Designing a nanobody against SecB

The target is the preprotein translocase subunit SecB from Micrococcales, and the sequence used may cover just one domain. The binding site combines an exposed strand with neighbouring helices, offering backbone for hydrogen bonding, greasy side chains and several acids.

Target sequence: MLPVVELTEIKVYEITGRRIDDPDAAVEPEQSLDVQARGSENWFETRVKLSVDTSEAQLLADVGAVFTFSEPLKVPQVAAGEFVEKVGVMAVYPFLREHIFTTAGRLGVAPPVLGLLRAGTFTIASDQQDSDR

Starting nanobody: EVQLVESGGGLVQPGGSLRLSCAASDYTTVIFKMGWYRQAPGKGREFVAAIDWRGRTNYADSVKGRFTISRDNSKNTVYLQMNSLRAEDTAVYYCAANDSLQSNRLYWGQGTQVTVSS

A model of the two together, with the target as the first chain:
Amino acid sequence: MLPVVELTEIKVYEITGRRIDDPDAAVEPEQSLDVQARGSENWFETRVKLSVDTSEAQLLADVGAVFTFSEPLKVPQVAAGEFVEKVGVMAVYPFLREHIFTTAGRLGVAPPVLGLLRAGTFTIASDQQDSDR
Amino acid sequence: EVQLVESGGGLVQPGGSLRLSCAASDYTTVIFKMGWYRQAPGKGREFVAAIDWRGRTNYADSVKGRFTISRDNSKNTVYLQMNSLRAEDTAVYYCAANDSLQSNRLYWGQGTQVTVSS
């Protein structure tokens, strides 16, 4: 019998936006996504930070989806990773899109076009990154 | 913030074995990938081995067949079994952990010395 998992909270950790009006501050358009997770026997959180840089603005939204369990559950590492990929990020992403869109509107800049997010499109970036520090 | 504690380094003869371990201090944070890097005197830090949350492993060519990385599924602990050690394996071995699926930000341990004297 599987415990009931319920989305019980959307936590906004940060929403920021900064308009770029300096024509000499040419910025290559860039989007990045940072996905983290944490939890215990009674809860699990998927937290996603979306950063969007355009020629007109720097935009950021950092939001977590908190799930609670109907009974204590020890989530194996594989199951935690799969839950994040298939459920957690998908639960958070609409809120990220809304915050980015709204922040762009407040700054008076064109809202950036965000790509579709599909389950299974995430891959772990290589952790063999040279000289990370 | 995740803190990493390494152990298991030491002095060993060529052909010998050591087992390194690294434990993460934060039991609530999901660590998606853990691994080992090493740095010999006068050289840059180089990749040795990594294991992800699916249990998939990756090794530097210089250690394949001799080193085995493993992970305790019930806790954020990673092990490096080093067999058939050679003088060129002498280095400070650093544990590394990644708590993000999409970024390459790594947390580092303080390092443990492995010395293989010929």
């Amino acid at each position: 019998m599987l415990p009931v998992v319920e989305l019980t909270e959307i936590k906004v950790y940060e929403i920021t936006g900064r308009r770029i009006d300096d024509p000499d501050a040419a910025v290559e358009p860039e989007q990045s996504l940072d996905v983290q997770a944490r939890g215990s026997e009674n809860w699990f959180e998927t937290r996603v930070k979306l950063s969007v840089d355009t020629s007109e603005a720097q935009l950021l939204a950092d939001v977590g989806a908190v799930f609670t369990f109907s009974e204590p559950l020890k989530v194996p590492q594989v199951a935690a990773g799969e839950f994040v990929e298939k459920v957690g990020v998908m639960a958070v992403y609409p809120f990220l899109r809304e915050h980015i869109f709204t922040t762009a509107g407040r700054l008076g800049v064109a809202p950036p076009v965000l790509g579709l997010l599909r389950a299974g499109t995430f891959t772990i970036a290589s952790d063999q990154q040279d000289s990370d520090r | 913030e995740v803190q990493l504690v390494e152990s298991g380094g030491g002095l060993v003869q060529p052909g010998g074995s050591l087992r390194l371990s690294c434990a993460a201090s934060d039991y609530t944070t999901v660590i998606f990938k853990m691994g080992w890097y090493r740095q010999a005197p006068g050289k840059g830090r180089e990749f040795v081995a990594a294991i992800d949350w699916r249990g998939r492993t990756n090794y530097a060519d210089s250690v394949k067949g001799r080193f085995t990385i493993s992970r305790d599924n019930s806790k954020n602990t990673v092990y490096l079994q080093m067999n058939s050690l050679r003088a060129e394996d002498t280095a400070v071995y650093y544990c590394a952990a990644n708590d993000s699926l999409q970024s390459n930000r790594l947390y580092w341990g303080q390092g443990t010395q492995v010395t293989v004297s010929s």

Numbering runs sequentially along each chain, not by an antibody scheme. All structures and binding changes here come from computer prediction, not measurement.

At the start, the nanobody's CDR1 and CDR3 loops lie along the target strand from Leu33 to Gly39, while CDR2 meets the helix from Gln77 to Glu85. Each step alters the baseline, the best design so far.

Problem: How does changing Leu101 to Glu in CDR3 affect binding?

Solution: Predicted binding is weaker, so the baseline stands. Leucine nestles against the target's Val35, Val84 and Ile124. Glutamate keeps the backbone hydrogen bond to Val35 and touches Phe122 and Ile124, but loses the packing with both valines and sits near the target's Glu85. A greasy spot beside an acid is probably a poor home for negative charge.

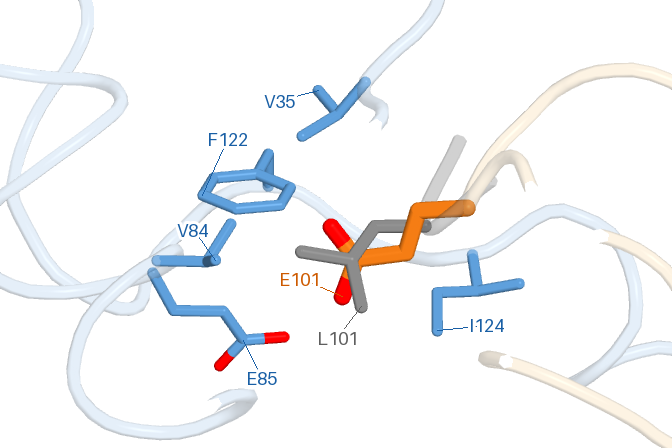
Leu101 to Glu near Val35, Val84 and Glu85, with the old side chain gray, the new one orange and target residues blue. Throughout, dashed lines are the polar contacts of just the one model drawn; some don't hold up in repeat predictions, and the text doesn't count them.

Problem: If Ala50 in CDR2 becomes Gly, does binding suffer?

Solution: No, it is predicted to hold about steady. Neither residue makes lasting contact with the target, so the methyl group seems to matter little. The baseline keeps alanine.

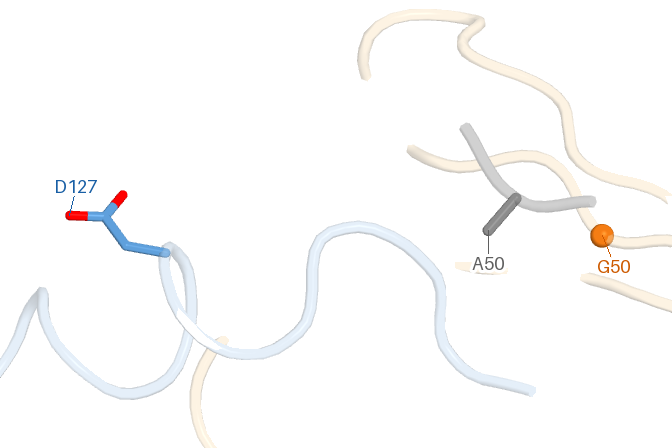
Ala50 to Gly, with the target's Asp127.

Problem: Does Ser103 to Asn in CDR3 disrupt the association?

Solution: No, the model favors it, and this becomes the baseline. Serine only grazes the target's Asp34, and asparagine has no stable contact. However, the nanobody resettles, bringing its Gln102 and Asn104 against Asp34. The benefit may be indirect, through the way the loop sits.

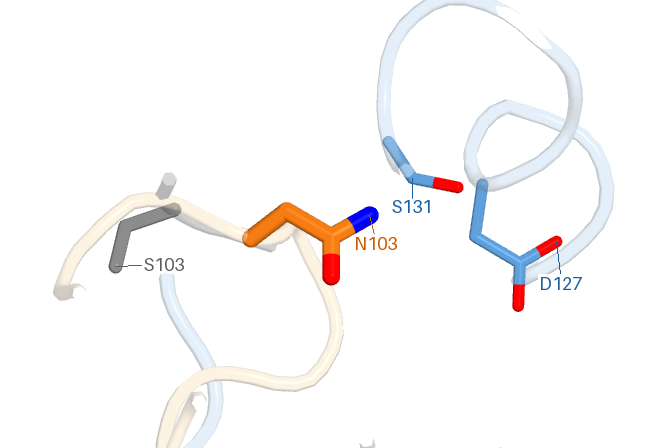
Ser103 to Asn, with the old binder laid onto the new pose and the target's Asp127 and Ser131 drawn.

Problem: Would Lys33 to Tyr in CDR1 hurt the nanobody's grip?

Solution: Yes, the predicted grip weakens, and lysine stays. Tyrosine reaches the target's Gln129, where lysine had no partner, but the binder moves. Its Gln102 and Asn104 leave Asp34, and Gln102 loses a hydrogen bond to the backbone of the target's Val35. The new contact apparently fails to repay these losses.

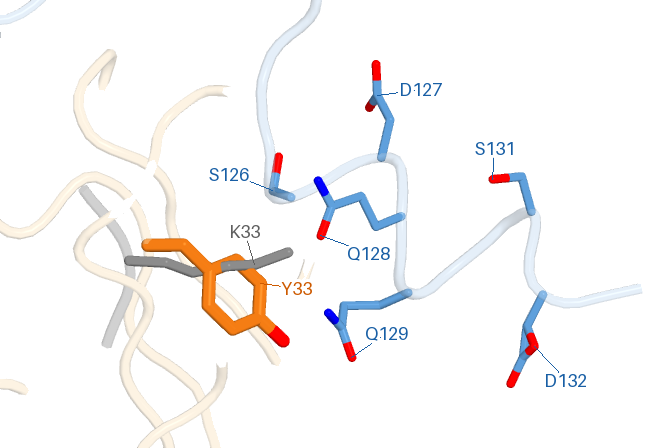
Lys33 to Tyr, with target residues including Asp127, Gln128 and Gln129.

Problem: How does the variant with Thr29 to Gly in CDR1 compare?

Solution: It is predicted to bind far more weakly and is dropped. Both residues merely brush the target's Ala37 and Arg38, with glycine also skimming Gln77. The binder shifts and loses the same CDR3 contacts as in the previous step, although its Ser100 gains a hydrogen bond to the Val35 backbone. Glycine's flexibility may unsettle a loop that positions the whole nanobody.

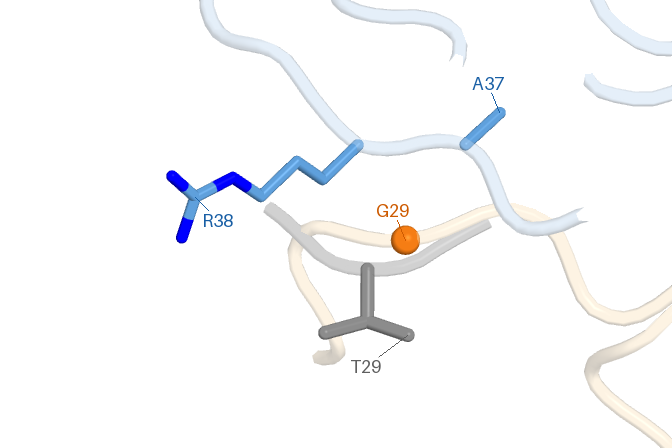
Thr29 to Gly beside the target's Ala37 and Arg38.

Problem: If Thr28 in CDR1 becomes Ile, does binding suffer?

Solution: No, the prediction is roughly unchanged, as is the baseline. Both residues bond backbone to backbone with the target's Gly39. Isoleucine adds packing against Arg38, Gly39 and Trp43, while the binder's Asn104 slips off Asp34. More contact does not automatically make a better design.

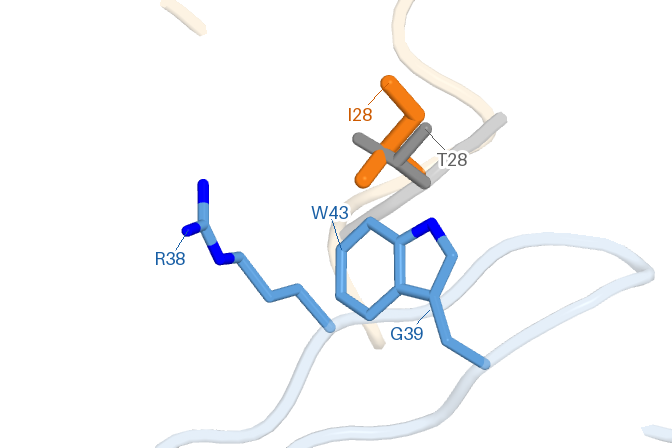
Thr28 to Ile beside the target's Arg38, Gly39 and Trp43.

Problem: Do Asn58 to Asp in CDR2, plus Gln102 to Phe and Asn104 to Pro in CDR3, disrupt the association?

Solution: Yes, the modelled association is weaker, and none is kept. Phenylalanine reaches the target's Phe122 and Ala125 but gives up glutamine's contact with Asp34 and its hydrogen bond to the Val35 backbone. Proline also loses touch with Asp34, and the new aspartate just grazes the target's Gln129. Looser attachment to the strand is a plausible cause, though this step cannot apportion blame.

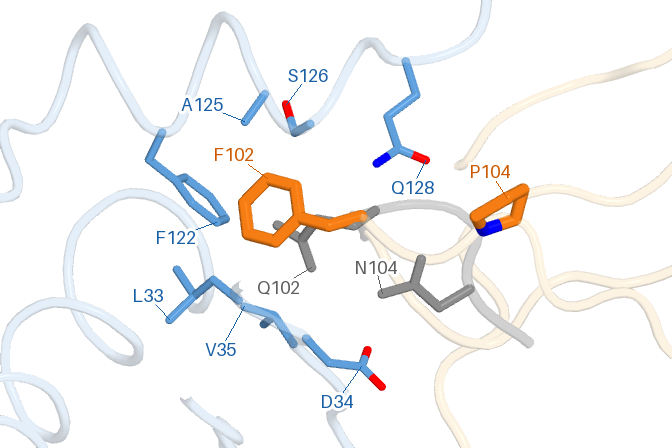
Gln102 to Phe and Asn104 to Pro, with target residues including Leu33, Asp34, Val35 and Phe122.

Problem: Would Asn98 to Ser in CDR3 hurt the grip?

Solution: No, it improves the predicted grip, and serine joins the baseline. Neither residue holds a contact with the target, so the contacts do not explain the gain.

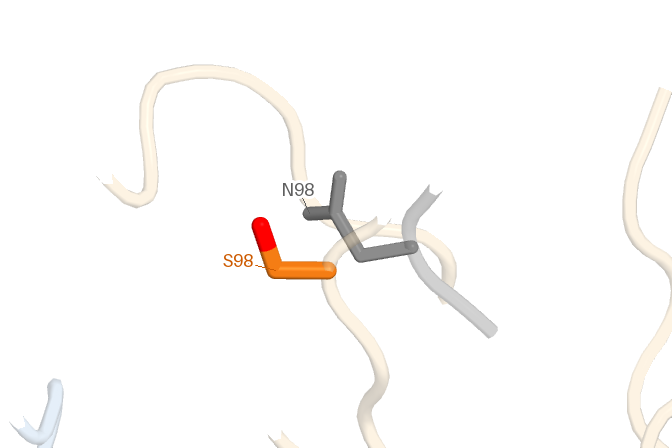
Asn98 to Ser, with no target residue close enough to draw.

Problem: How does the nanobody fare with Thr28 to Gly and Lys33 to His in CDR1, plus Trp53 to Phe in CDR2?

Solution: It is predicted to bind more tightly, and all three are carried forward. Glycine preserves the backbone bond to the target's Gly39, and histidine, like lysine, has no lasting partner. Phenylalanine retains tryptophan's contacts with Val78, Gly81 and Glu85 on the target helix, but not Glu82.

As the binder repositions, the backbone of its Thr29 bonds to Gln77, its framework Asn73 leans on Gln77, and its Arg54 rests against Glu82. Meanwhile, its Asn76 loses a hydrogen bond to Gln77 and its Arg105 leaves Gln36. The helix may fit better this way, but no single substitution can take the credit.

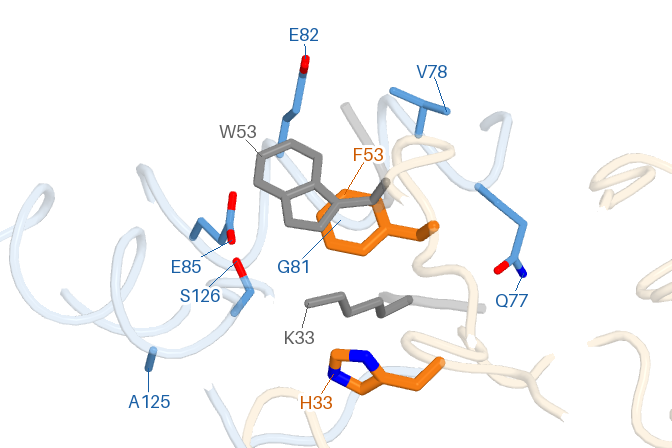
Trp53 to Phe and Lys33 to His, with target residues including Val78, Gly81, Glu82 and Glu85.

Problem: If Thr57 in CDR2 becomes Phe, does binding suffer?

Solution: No, computed binding stays about level, and threonine is retained. Threonine has no regular partner, and despite some movement of the binder, the ring only skims the target's Ser131 and Asp132. This polar stretch probably offers it little.

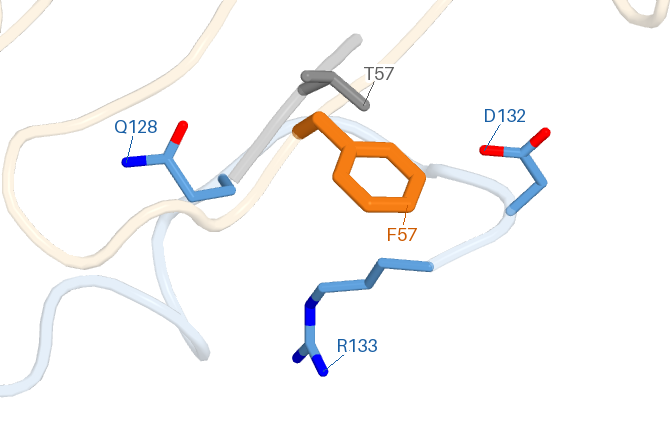
Thr57 to Phe, with the target's Gln128, Asp132 and Arg133.

Problem: Do Arg54 to Tyr in CDR2, plus Asn104 to Gln and Leu106 to Lys in CDR3, disrupt the association?

Solution: Yes, severely in the prediction, so the baseline stands. Tyrosine packs and hydrogen bonds along the target helix, but sacrifices arginine's salt bridges to Glu82 and Glu85. Gln104 lacks asparagine's bond to the backbone of the target's Leu33. Lys106 pairs with Asp34, while the binder's Arg105 loses that pairing. In the altered pose, the binder's Thr29 and Ile31 also lose their backbone bonds to Gln77. The new contacts seem a poor exchange, though the cause cannot be pinned on one substitution.

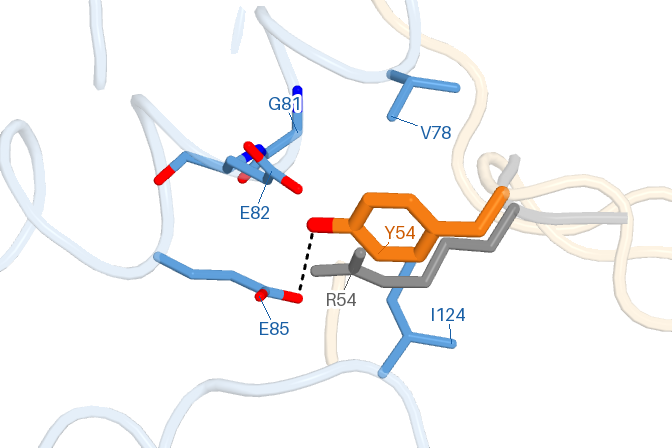
Arg54 to Tyr beside the target's Val78, Gly81, Glu82, Glu85 and Ile124.

Problem: Would Arg54 to Gly in CDR2, with Gln102 to Phe and Asn103 to Asp in CDR3, hurt the grip?

Solution: Yes, the predicted grip is far weaker, and the set is discarded. Glycine abandons the salt bridges to the target helix, phenylalanine cannot make glutamine's hydrogen bond to Val35, and aspartate brings negative charge beside the target's Asp34. The binder moves, its Asn104 releasing Leu33 and its Arg105 releasing Asp34. Losing a positive charge while adding a negative one likely suits this acidic site badly.

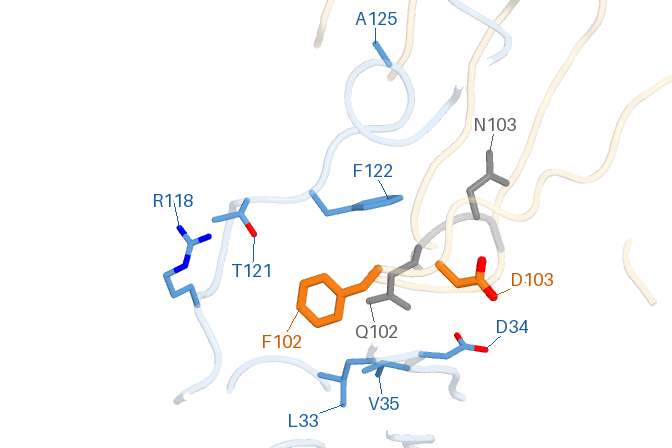
Gln102 to Phe and Asn103 to Asp, with target residues including Leu33, Asp34, Val35 and Phe122.

Problem: How does Gln102 to Phe compare with the baseline on its own?

Solution: Predicted binding is weaker, so glutamine stays. The ring keeps contact with the target's Leu33 and Val35 and adds Phe122, while the binder's Leu101 gains Ile124 and its Asn104 gains Asp34. Yet the hydrogen bonds from position 102 to Val35 and from Asn104 to Leu33 disappear, suggesting that they outweigh extra packing. The drop is smaller than in the previous step, so the other substitutions there probably added harm.

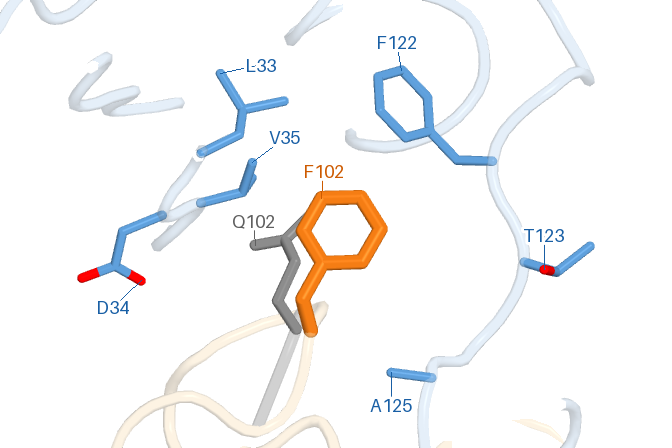
Gln102 to Phe, with target residues including Leu33, Val35 and Phe122.

Problem: If Arg56 in CDR2 becomes Leu, does binding suffer?

Solution: No, it is expected to remain similar, and the baseline is unchanged. Neither residue engages the target consistently. The binder shifts and its Arg54 parts from Glu82, which suggests that this salt bridge is dispensable while the one to Glu85 remains.

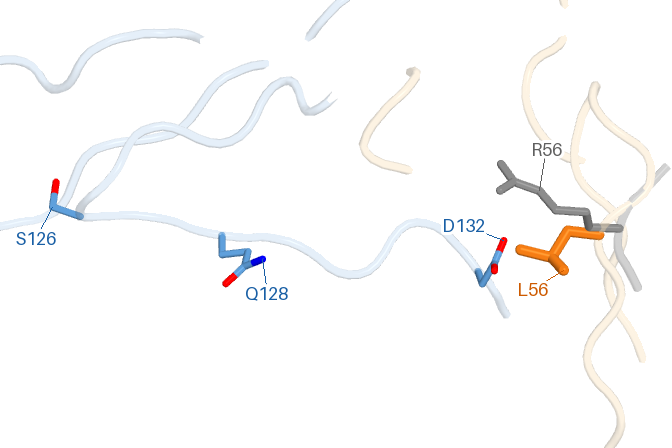
Arg56 to Leu, with the target's Ser126, Gln128 and Asp132.

Problem: Do Phe32 to Gly in CDR1, plus Asp99 to Val and Leu106 to Gly in CDR3, disrupt the association?

Solution: Yes, the predicted association is far worse, and none is adopted. In the baseline, Phe32 rests against the target's Val84, Asp99 brushes Val35 and Gln36, and Leu106 has no steady partner. The variant cannot be placed reliably on the target, so its contacts are unknown.

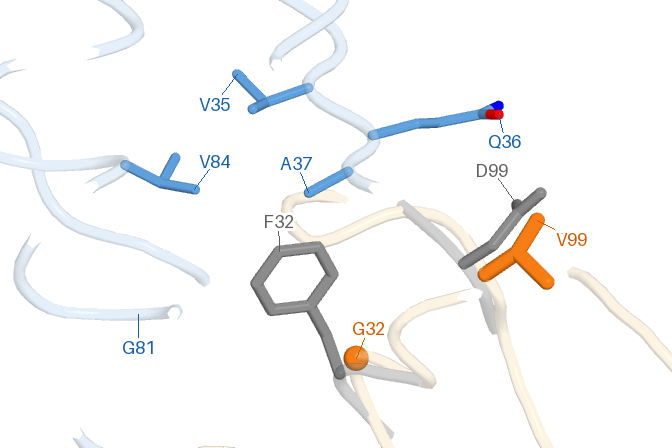
Phe32 to Gly and Asp99 to Val, with target residues including Val35, Gln36 and Val84.

Problem: Would Phe32 to Gln alone hurt the grip?

Solution: Yes, the prediction is much poorer, again with no trustworthy placement, and phenylalanine stays. Replacing this ring is enough to undo the modelled interface. It probably covers hydrophobic surface at the target's Val84 and may also brace CDR1, jobs ill suited to glutamine or glycine.

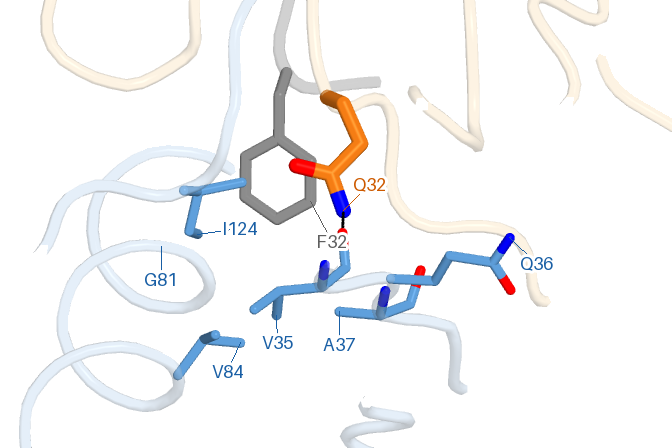
Phe32 to Gln, with target residues including Val35, Ala37 and Val84.

Problem: How does Arg56 to Lys in CDR2 affect binding?

Solution: Predicted binding is about the same, and arginine is retained. Neither side chain has a lasting target contact, and the binder's Arg54 loses only its packing against Glu82. Together with the leucine result, this suggests a tolerant position.

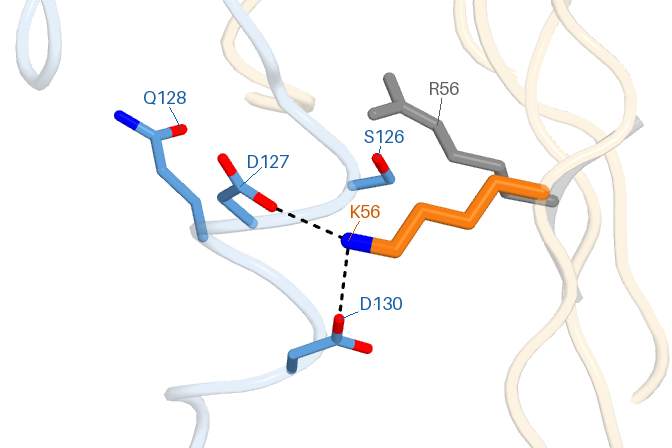
Arg56 to Lys, with the target's Ser126, Asp127, Gln128 and Asp130.

Problem: If Ala50 to Gly in CDR2 is combined with Asp99 to Ser and Ser100 to Ala in CDR3, does binding suffer?

Solution: Yes, predicted binding falls sharply, and the baseline stands. Alanine lacks the hydroxyl with which Ser100 bonds to the target's Asp34, while position 99 still only grazes the strand. The binder shifts, losing the bonds from its Thr29 to Gln77 and its Asn104 to Leu33. Position 50 remains out of contact, and glycine there was neutral earlier, so suspicion falls on the CDR3 pair without separating them.

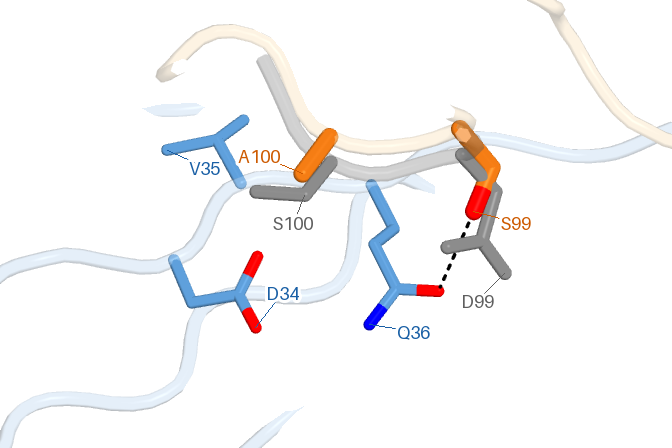
Ser100 to Ala and Asp99 to Ser beside the target's Asp34, Val35 and Gln36.

The best design overall carries Thr28 to Gly, Lys33 to His, Trp53 to Phe, Asn98 to Ser and Ser103 to Asn. It is predicted to bind far better than the starting nanobody, with a confidently modelled interface.

Final nanobody: EVQLVESGGGLVQPGGSLRLSCAASDYGTVIFHMGWYRQAPGKGREFVAAIDFRGRTNYADSVKGRFTISRDNSKNTVYLQMNSLRAEDTAVYYCAASDSLQNNRLYWGQGTQVTVSS

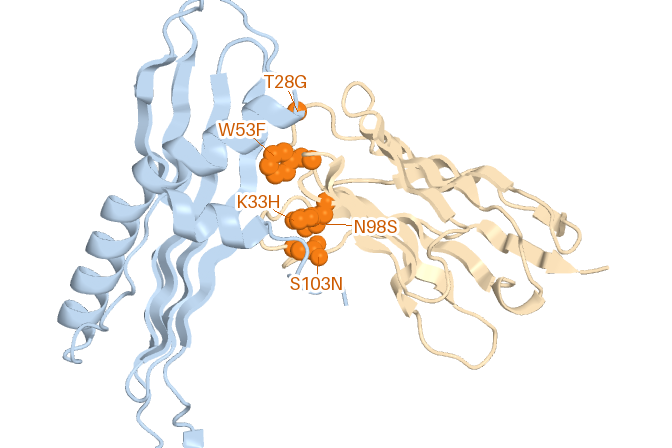
The final complex, with the target pale blue, the binder pale orange and side chains that differ from the start as orange spheres.

The predictions favor a binder that follows the target's exposed strand with hydrogen bonds. The backbones of the binder's Gly28, Val30 and Leu101 pair with the target's Gly39, Ala37 and Val35. Polar CDR3 residues complete the hold: Gln102 bonds to the Val35 backbone, Asn104 to the Leu33 backbone, and Ser100 and Arg105 to Asp34.

They also favor hydrophobic side chains at binder positions 32 and 101, where phenylalanine meets the target's Val84 and leucine meets Val35. Along the helix, the favored arrangement has an aromatic ring at 53 over Val78 and Gly81, arginine at 54 facing Glu85 and Glu82, and CDR1 backbone bonded to Gln77. Binder positions 28, 50, 56 and 57 appear tolerant of the changes tried.

In these models, the things to avoid are negative charge near the target's Glu85 and probably Asp34, losing the ring at binder position 32, glycine at 29, tyrosine at 33, and trading the hydrogen bond of Gln102 for more hydrophobic bulk.